Designing a nanobody against a STAS domain protein

The target was a STAS domain-containing protein from Pseudomonadota, and the sequence used may be just one domain of it. Its binding site joined a helical face, where acidic residues flank a phenylalanine and a methionine, to a loop and a short strand. All structures and binding outcomes here were computed, not measured.

Target sequence: MIYLDCSGVHFGSQLDEKHLFEWAMEISGVLRWEQDTLVVRTNLSQASLRDLLALFSRYQIPMAQLSQFRTSKNEDWFAAPKTYWYNRVFGKPAR

Starting nanobody: QVQLVESGGGLVQAGDSLRLSCAASGRRFIILWLGWFRQAPGKERERVASINTYNGATDYADSVKGRFTISRDNAKRTLYLQMNTLKPEDTAVYYCAAGGYRGRIYWGQGTQVTVSS

Predicted complex (target, then binder):
């Protein structure tokens, strides 16, 4: 299992917070929330990983931890330099 | 308030099967996941199985994979744990659990399972 730290998210409203927690649980391969930690299967489908990338991007959750999902089978699309997430997932942190 | 009540525990012999039930009652809450935990004497409580209430994804502790099955009946508001091929090391108090937002966990009272050799 992979444990993703989602602490420190800023919510503009109660509904905004509700949607983060529920949206994450709708992603195939997401198992549960443990406080602000999202517990996820190691092997995600491409669709699920794209959903997780979008969720993290939208809520400004640190995306470098998503590099754990890189495999030889997904390298060609997931680690492609042209993706919108490449620098935030695989690049060096700005600070 | 969610109230969880386990049943189906007991004394069995190694190799036997048991089915645990957990009845949920109380007002409706947002429940993100349901699960079974267990605690053997002198040990910390450990997760046995969980089910995501939105996508249906299940997860099992390595020690029970292939032997235990978590399931639910949404209409009856009941969570199940089918325990096959029981071993003495499965002896514990089994707890039903429901996960809410931000680390909220609702616990049942527990039901004892004892597996003799």
């Amino acid at each position: 299992m992979i444990y993703l730290d989602c602490s420190g998210v800023h919510f503009g409203s109660q509904l905004d917070e509700k949607h983060l927690f529920e949206w994450a649980m709708e992603i195939s391969g997401v198992l549960r929330w443990e406080q602000d930690t999202l517990v996820v299967r190691t092997n995600l489908s491409q669709a699920s990983l794209r959903d997780l990338l979008a969720l993290f991007s939208r809520y400004q959750i640190p995306m470098a931890q998503l590099s754990q999902f890189r495999t030889s089978k997904n390298e060609d699309w997931f680690a492609a330099p042209k993706t919108y997430w490449y620098n935030r997932v695989f690049g060096k942190p700005a600070r | 308030q969610v109230q969880l009540v386990e049943s189906g525990g007991g004394l069995v012999q190694a190799g036997d099967s048991l089915r645990l039930s957990c009845a949920a009652s109380g007002r409706r809450f947002i429940i993100l996941w349901l699960g079974w935990f267990r605690q053997a004497p002198g040990k910390e409580r450990e997760r046995v199985a969980s089910i995501n209430t939105y996508n249906g994804a299940t997860d099992y502790a390595d020690s029970v994979k292939g032997r235990f099955t978590i399931s639910r009946d949404n209409a009856k508001r009941t969570l199940y744990l089918q325990m096959n091929t029981l071993k003495p090391e499965d002896t514990a108090v089994y707890y039903c659990a429901a996960g809410g937002y931000r680390g909220r966990i609702y616990w049942g009272q527990g039901t004892q399972v004892t597996v003799s050799s």

Residues are numbered sequentially along each chain, not by an antibody scheme. At the start, the binder's L32 and Y101 lay against target F21, and its Y54 against target E22, M25 and E26. Binder N52 and N55 hydrogen-bonded to the target backbone around M25 to V30, and binder W33 to the backbone of the target's own W33. Salt bridges linked binder D59 to target R32, and binder R102 to target E17 and D36. Each candidate was made from the best design so far, called the parent, and compared with it. Mutations always refer to the binder.

The first candidate, I30R in CDR1, looked like a better binder than the parent in the prediction. The isoleucine had only grazed target E22, whereas the arginine formed a salt bridge with it, despite also lying near the positive target K18. Several neighboring contacts shifted too, but pairing with the acidic helix plausibly explained the gain. This became the parent.

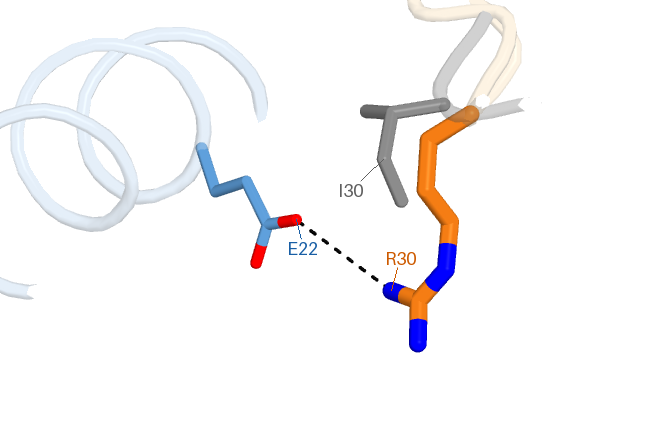
I30R beside target E22, with the old side chain in gray, the new one in orange and the target in blue. The close-ups each come from a single predicted structure, whose polar contacts are dashed; a bond that most other predictions lack is treated as absent in the text.

According to the prediction, A57E in CDR2 made the binder worse at holding the target. The alanine had brushed target V30, L31 and R41. The glutamate hydrogen-bonded to target S28 and the backbone of G29 and formed a salt bridge with R41, while binder G103 lost a hydrogen bond to target Q35. Stripping water from a charged group may have cost more than the new bonds repaid. The parent stayed.

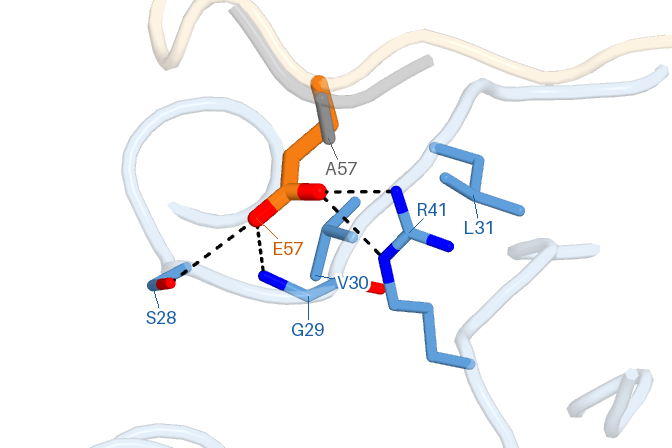
A57E with target S28 to L31 and R41.

I would call T58Y in CDR2 with G103I in CDR3 a heavy predicted loss for binding. The parent's T58 had hydrogen-bonded through its backbone to target R41, and its G103 had made a backbone-to-backbone bond with target Q35. The candidate could not be placed reliably on the target, so its contacts were unknown and this comparison could not apportion the blame. It was dropped.

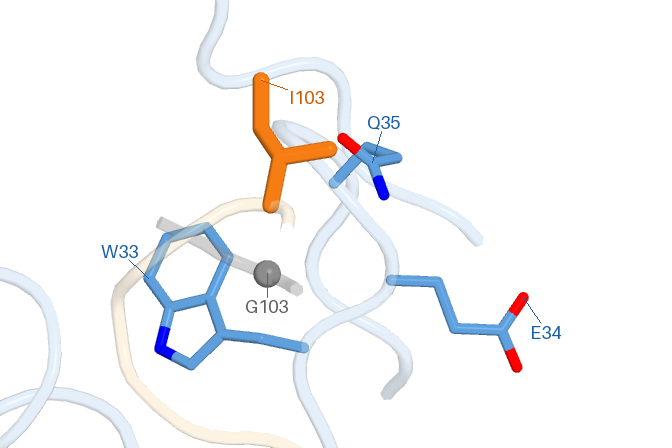
G103I laid onto the earlier design's pose, with target W33, E34 and Q35.

Against the parent, S50T with T58L, both in CDR2, was predicted to give a better binder. Threonine 50 kept the serine's hydrogen bond to target R32 and added packing against it, as an extra methyl group can. Leucine 58 retained the backbone bond to target R41, and binder Y101 regained contact with target F21. Both mutations were carried forward, their separate shares unresolved by this comparison.

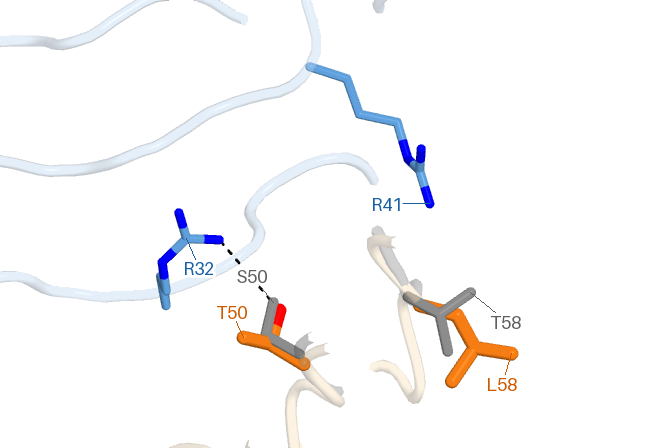
S50T and T58L with target R32 and R41.

With G103L, the binder was expected to grip the target far worse. The leucine packed against target F21, W33 and Q35, but the glycine's backbone bonds to Q35 disappeared. Binder Y101 also let go of target E22, and binder R102 stopped packing on target E17. Glycine permits close approach and unusual backbone angles, so adding a side chain probably displaced the loop. The mutation was rejected.

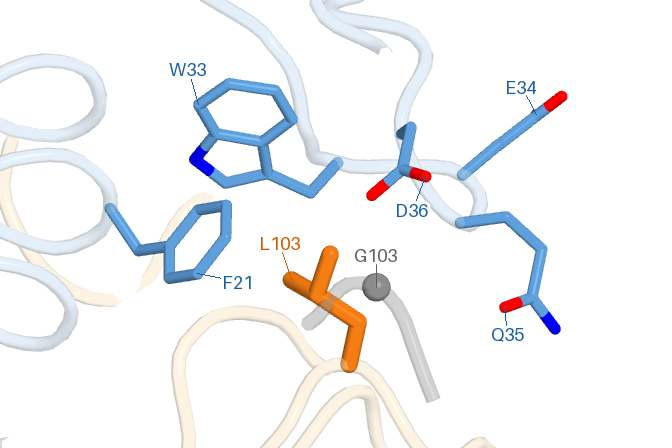
G103L with target F21 and W33 to D36.

Modelling F29D in CDR1 with Y101R in CDR3 suggested better binding to the target. Position 29 had no lasting target contact before or after. The tyrosine had packed on target K18, F21 and E22 and hydrogen-bonded to E22, yet the arginine held no stable contact, and binder G103 lost one bond to target Q35. The contacts did not explain the improvement, and neither mutation could be credited alone. This became the parent.

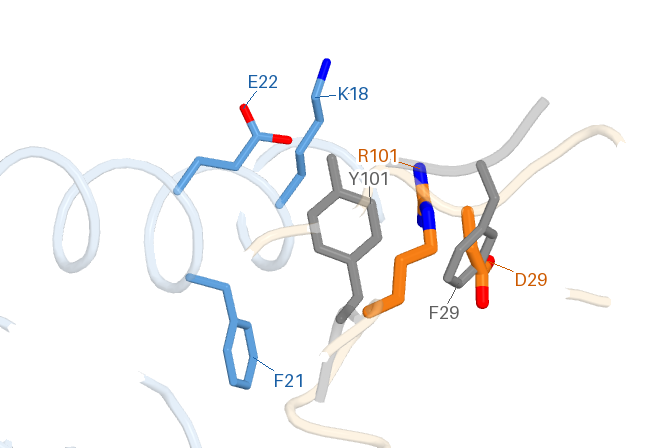
Y101R and F29D with target K18, F21 and E22.

The T50K and R102K candidate looked like a far worse binder in the prediction and was discarded. Binder T50 had rested on target R32, while binder R102 had packed on target E17 and F21 and formed a salt bridge with E17. No trustworthy complex emerged. A lysine at 50 could be repelled by target R32, but the two mutations were not separated.

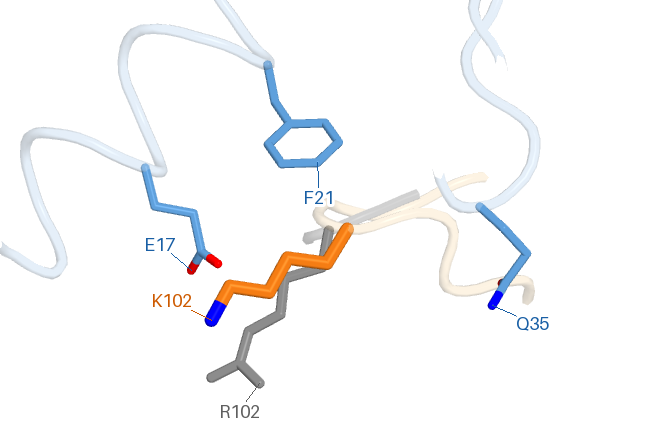
R102K laid onto the earlier design's pose, with target E17, F21 and Q35.

According to the prediction, W33V in CDR1 with N55L in CDR2 made the binder much worse at holding the target. The tryptophan had packed on target M25 and R32 and bonded to the backbone of target W33, and the asparagine had bonded to the backbone of target M25, I27 and V30. The candidate's placement was too uncertain to read. Neither replacement side chain can hydrogen-bond, so either could have removed an anchor. The parent stayed.

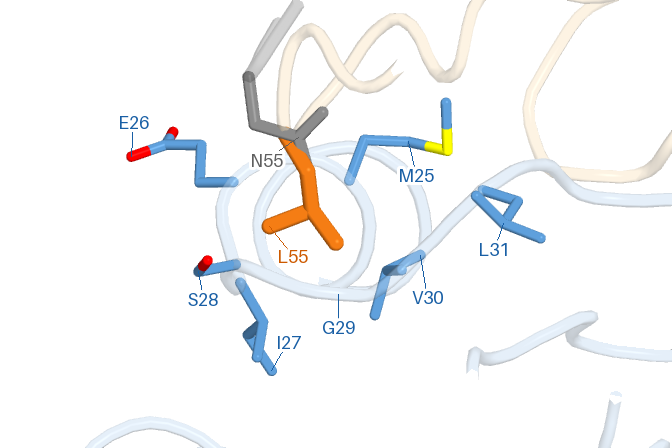
N55L laid onto the earlier design's pose, with target M25 to L31.

I would call R30E a predicted loser for binding, and it was not kept. In this parent the arginine only skimmed target E22, and the glutamate made no persistent contact. Elsewhere some packing appeared, but the bond between binder G103 and target Q35 was lost, along with packing on target M25 and R32. Together with I30R, this suggested that the acidic helix preferred a positive neighbor at position 30.

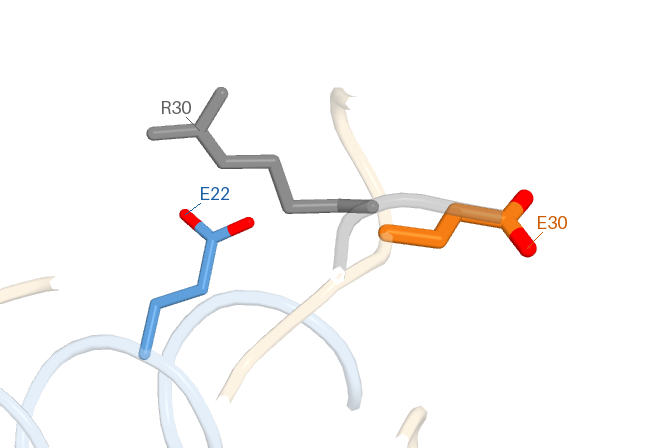
R30E beside target E22.

Against the parent, I105E in CDR3 was predicted to leave a poorer binder. The isoleucine had packed on target E34. The glutamate instead hydrogen-bonded to the backbone of target Q35, and binder R102 came off target F21. Trading a nonpolar contact for a negative charge near another glutamate was probably unfavorable. Isoleucine was retained.

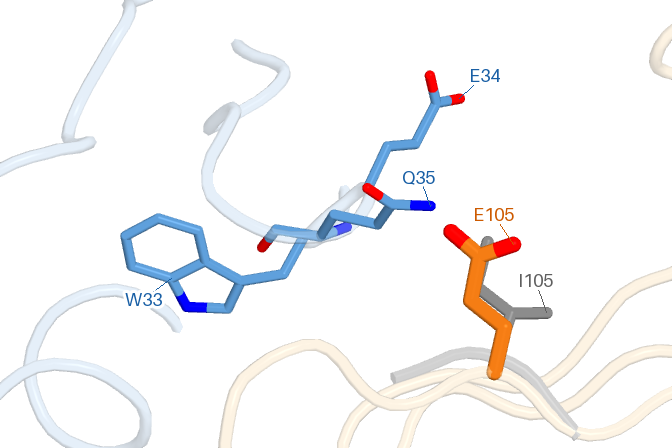
I105E with target W33, E34 and Q35.

With L58T, the binder was expected to grip the target about the same, so leucine stayed. The backbone bond to target R41 gave way to a faint contact with target L31. Because this reversion cost nothing evident, S50T was the likelier source of the earlier paired gain, although the parent had changed since then.

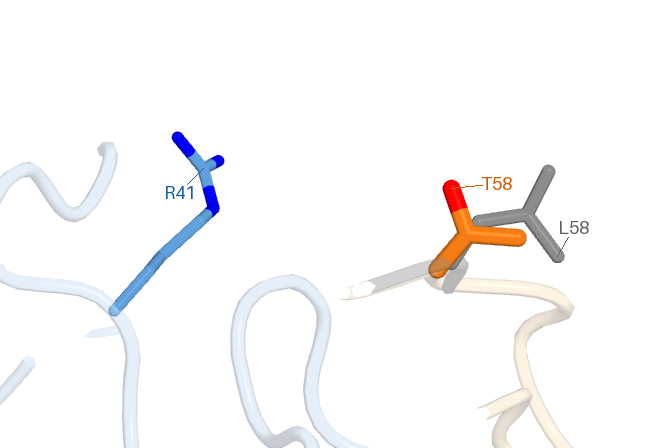
L58T near target R41.

Modelling R101H suggested essentially unchanged binding, and the parent stayed. The arginine had no settled partner, the histidine merely brushed target E17, and binder Y54 lost its hydrogen bond to target E22. Position 101 did not appear to need arginine specifically.

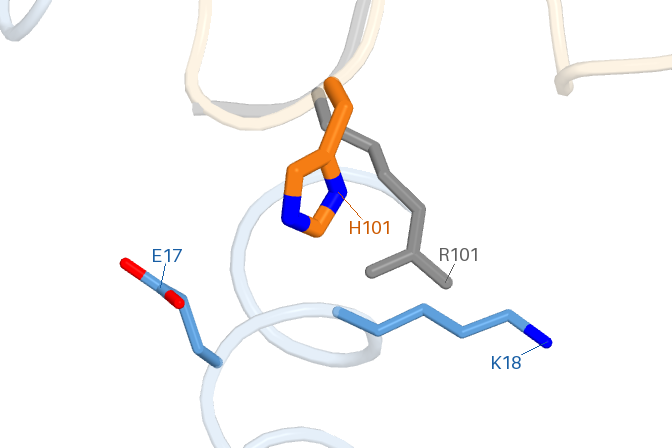
R101H with target E17 and K18.

The G103Q and I105R candidate looked like a far worse binder in the prediction. Glutamine 103 packed on target Q35 without the glycine's backbone bond, and arginine 105 scarcely reached target E34, on which the isoleucine had packed. Packing on target M25 and R32 was lost as well. The result echoed G103L, though either mutation could have contributed. Neither was kept.

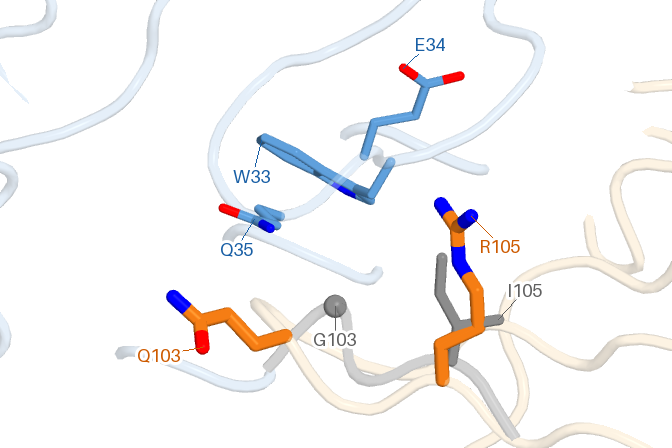
G103Q and I105R with target W33, E34 and Q35, the old binder laid onto the new pose.

According to the prediction, R102G made the binder no better or worse at holding the target. The salt bridge to target E17 and the packing on E17 and F21 gave way to slight contacts with those residues, Q35 and D36. Binder Y54 again lost its bond to target E22. An exposed salt bridge competes with water, which may be why this one seemed dispensable. The parent stayed.

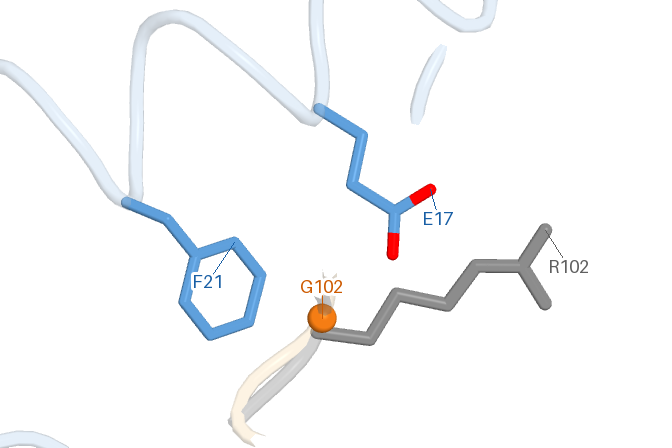
R102G with target E17 and F21.

I would call R102P with G103M a predicted loser for binding, and it was set aside. The proline packed on target F21 and Q35 without the arginine's salt bridge, the methionine only grazed Q35 where glycine had bonded to it, and binder I105 left target E34. Since the arginine had seemed dispensable, the likelier causes were the missing glycine or proline's rigid backbone.

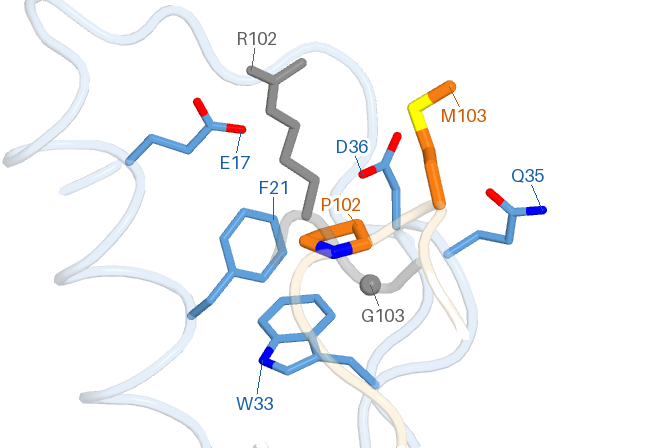
R102P and G103M with target E17, F21, W33, Q35 and D36.

Against the parent, L58Y was predicted to leave binding about unchanged, and leucine was retained. Tyrosine kept the bond to target R41, which used the binder's backbone and so needed no particular side chain. This tolerance pointed to G103I as the probable problem in the earlier pairing with T58Y.

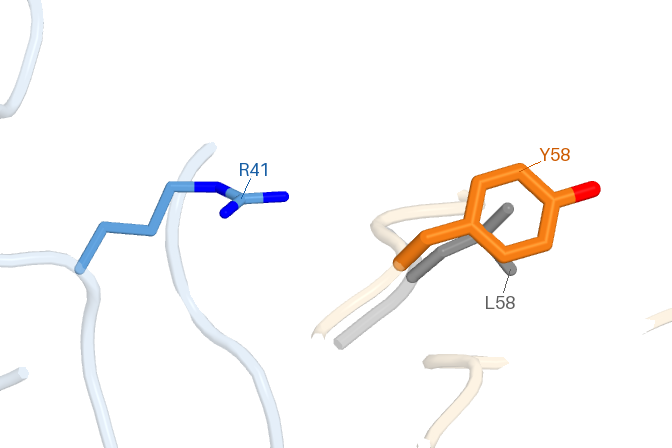
L58Y near target R41.

With A57S and R102E, the binder was expected to grip the target far worse. Binder A57 had lightly touched target V30, L31 and R41, and binder R102 had paired with target E17. The candidate yielded no dependable binding geometry. Repulsion between the new glutamate and target E17 or D36 was plausible, but the serine could not be cleared. Both mutations were dropped.

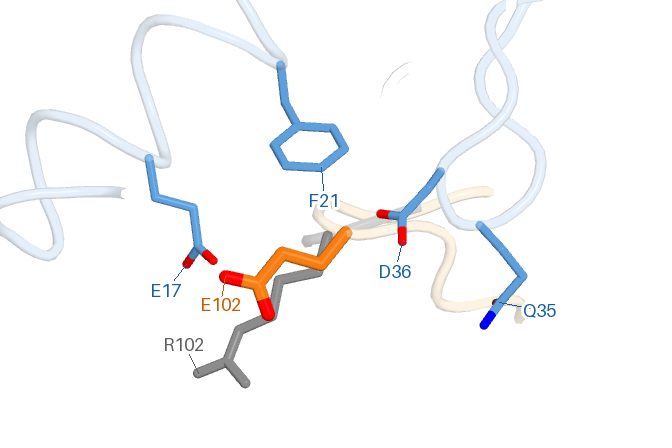
R102E laid onto the earlier design's pose, with target E17, F21, Q35 and D36.

The best design overall therefore carried F29D, I30R, S50T, T58L and Y101R. It was predicted to bind far better than the starting nanobody, with a confidently modelled interface.

Final sequence: QVQLVESGGGLVQAGDSLRLSCAASGRRDRILWLGWFRQAPGKERERVATINTYNGALDYADSVKGRFTISRDNAKRTLYLQMNTLKPEDTAVYYCAAGGRRGRIYWGQGTQVTVSS

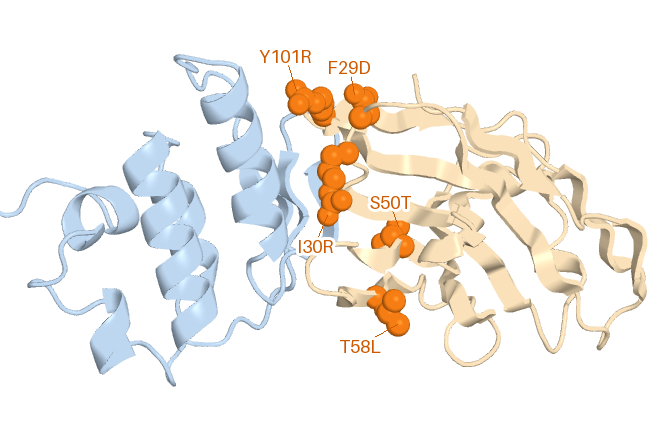
The whole final complex, with the target in pale blue, the binder in pale orange and the side chains that differ from the start as orange spheres.

The predictions favored a binder that covered target F21 and M25 with nonpolar and aromatic side chains, here L32, W33 and Y54, and met the target backbone with hydrogen-bonding groups, here N52, N55 and W33. Target R32 was held by the binder's acidic D59 and small T50. Most of these positions were never varied alone, so their importance was inferred mainly from contacts.

The single mutations favored a positive side chain at binder position 30 near target E22, glycine at 103 for the backbone bond to target Q35, and nonpolar isoleucine at 105 against target E34. Binder positions 58 and 101 tolerated the alternatives tested singly, and 102 tolerated glycine. The predictions argued against glutamate at 30, 57 or 105 and against every side chain tried at 103, even when it made new contacts. Less certainly, they disfavored lysine at 50, glutamate at 102, and replacing binder W33 and N55 together.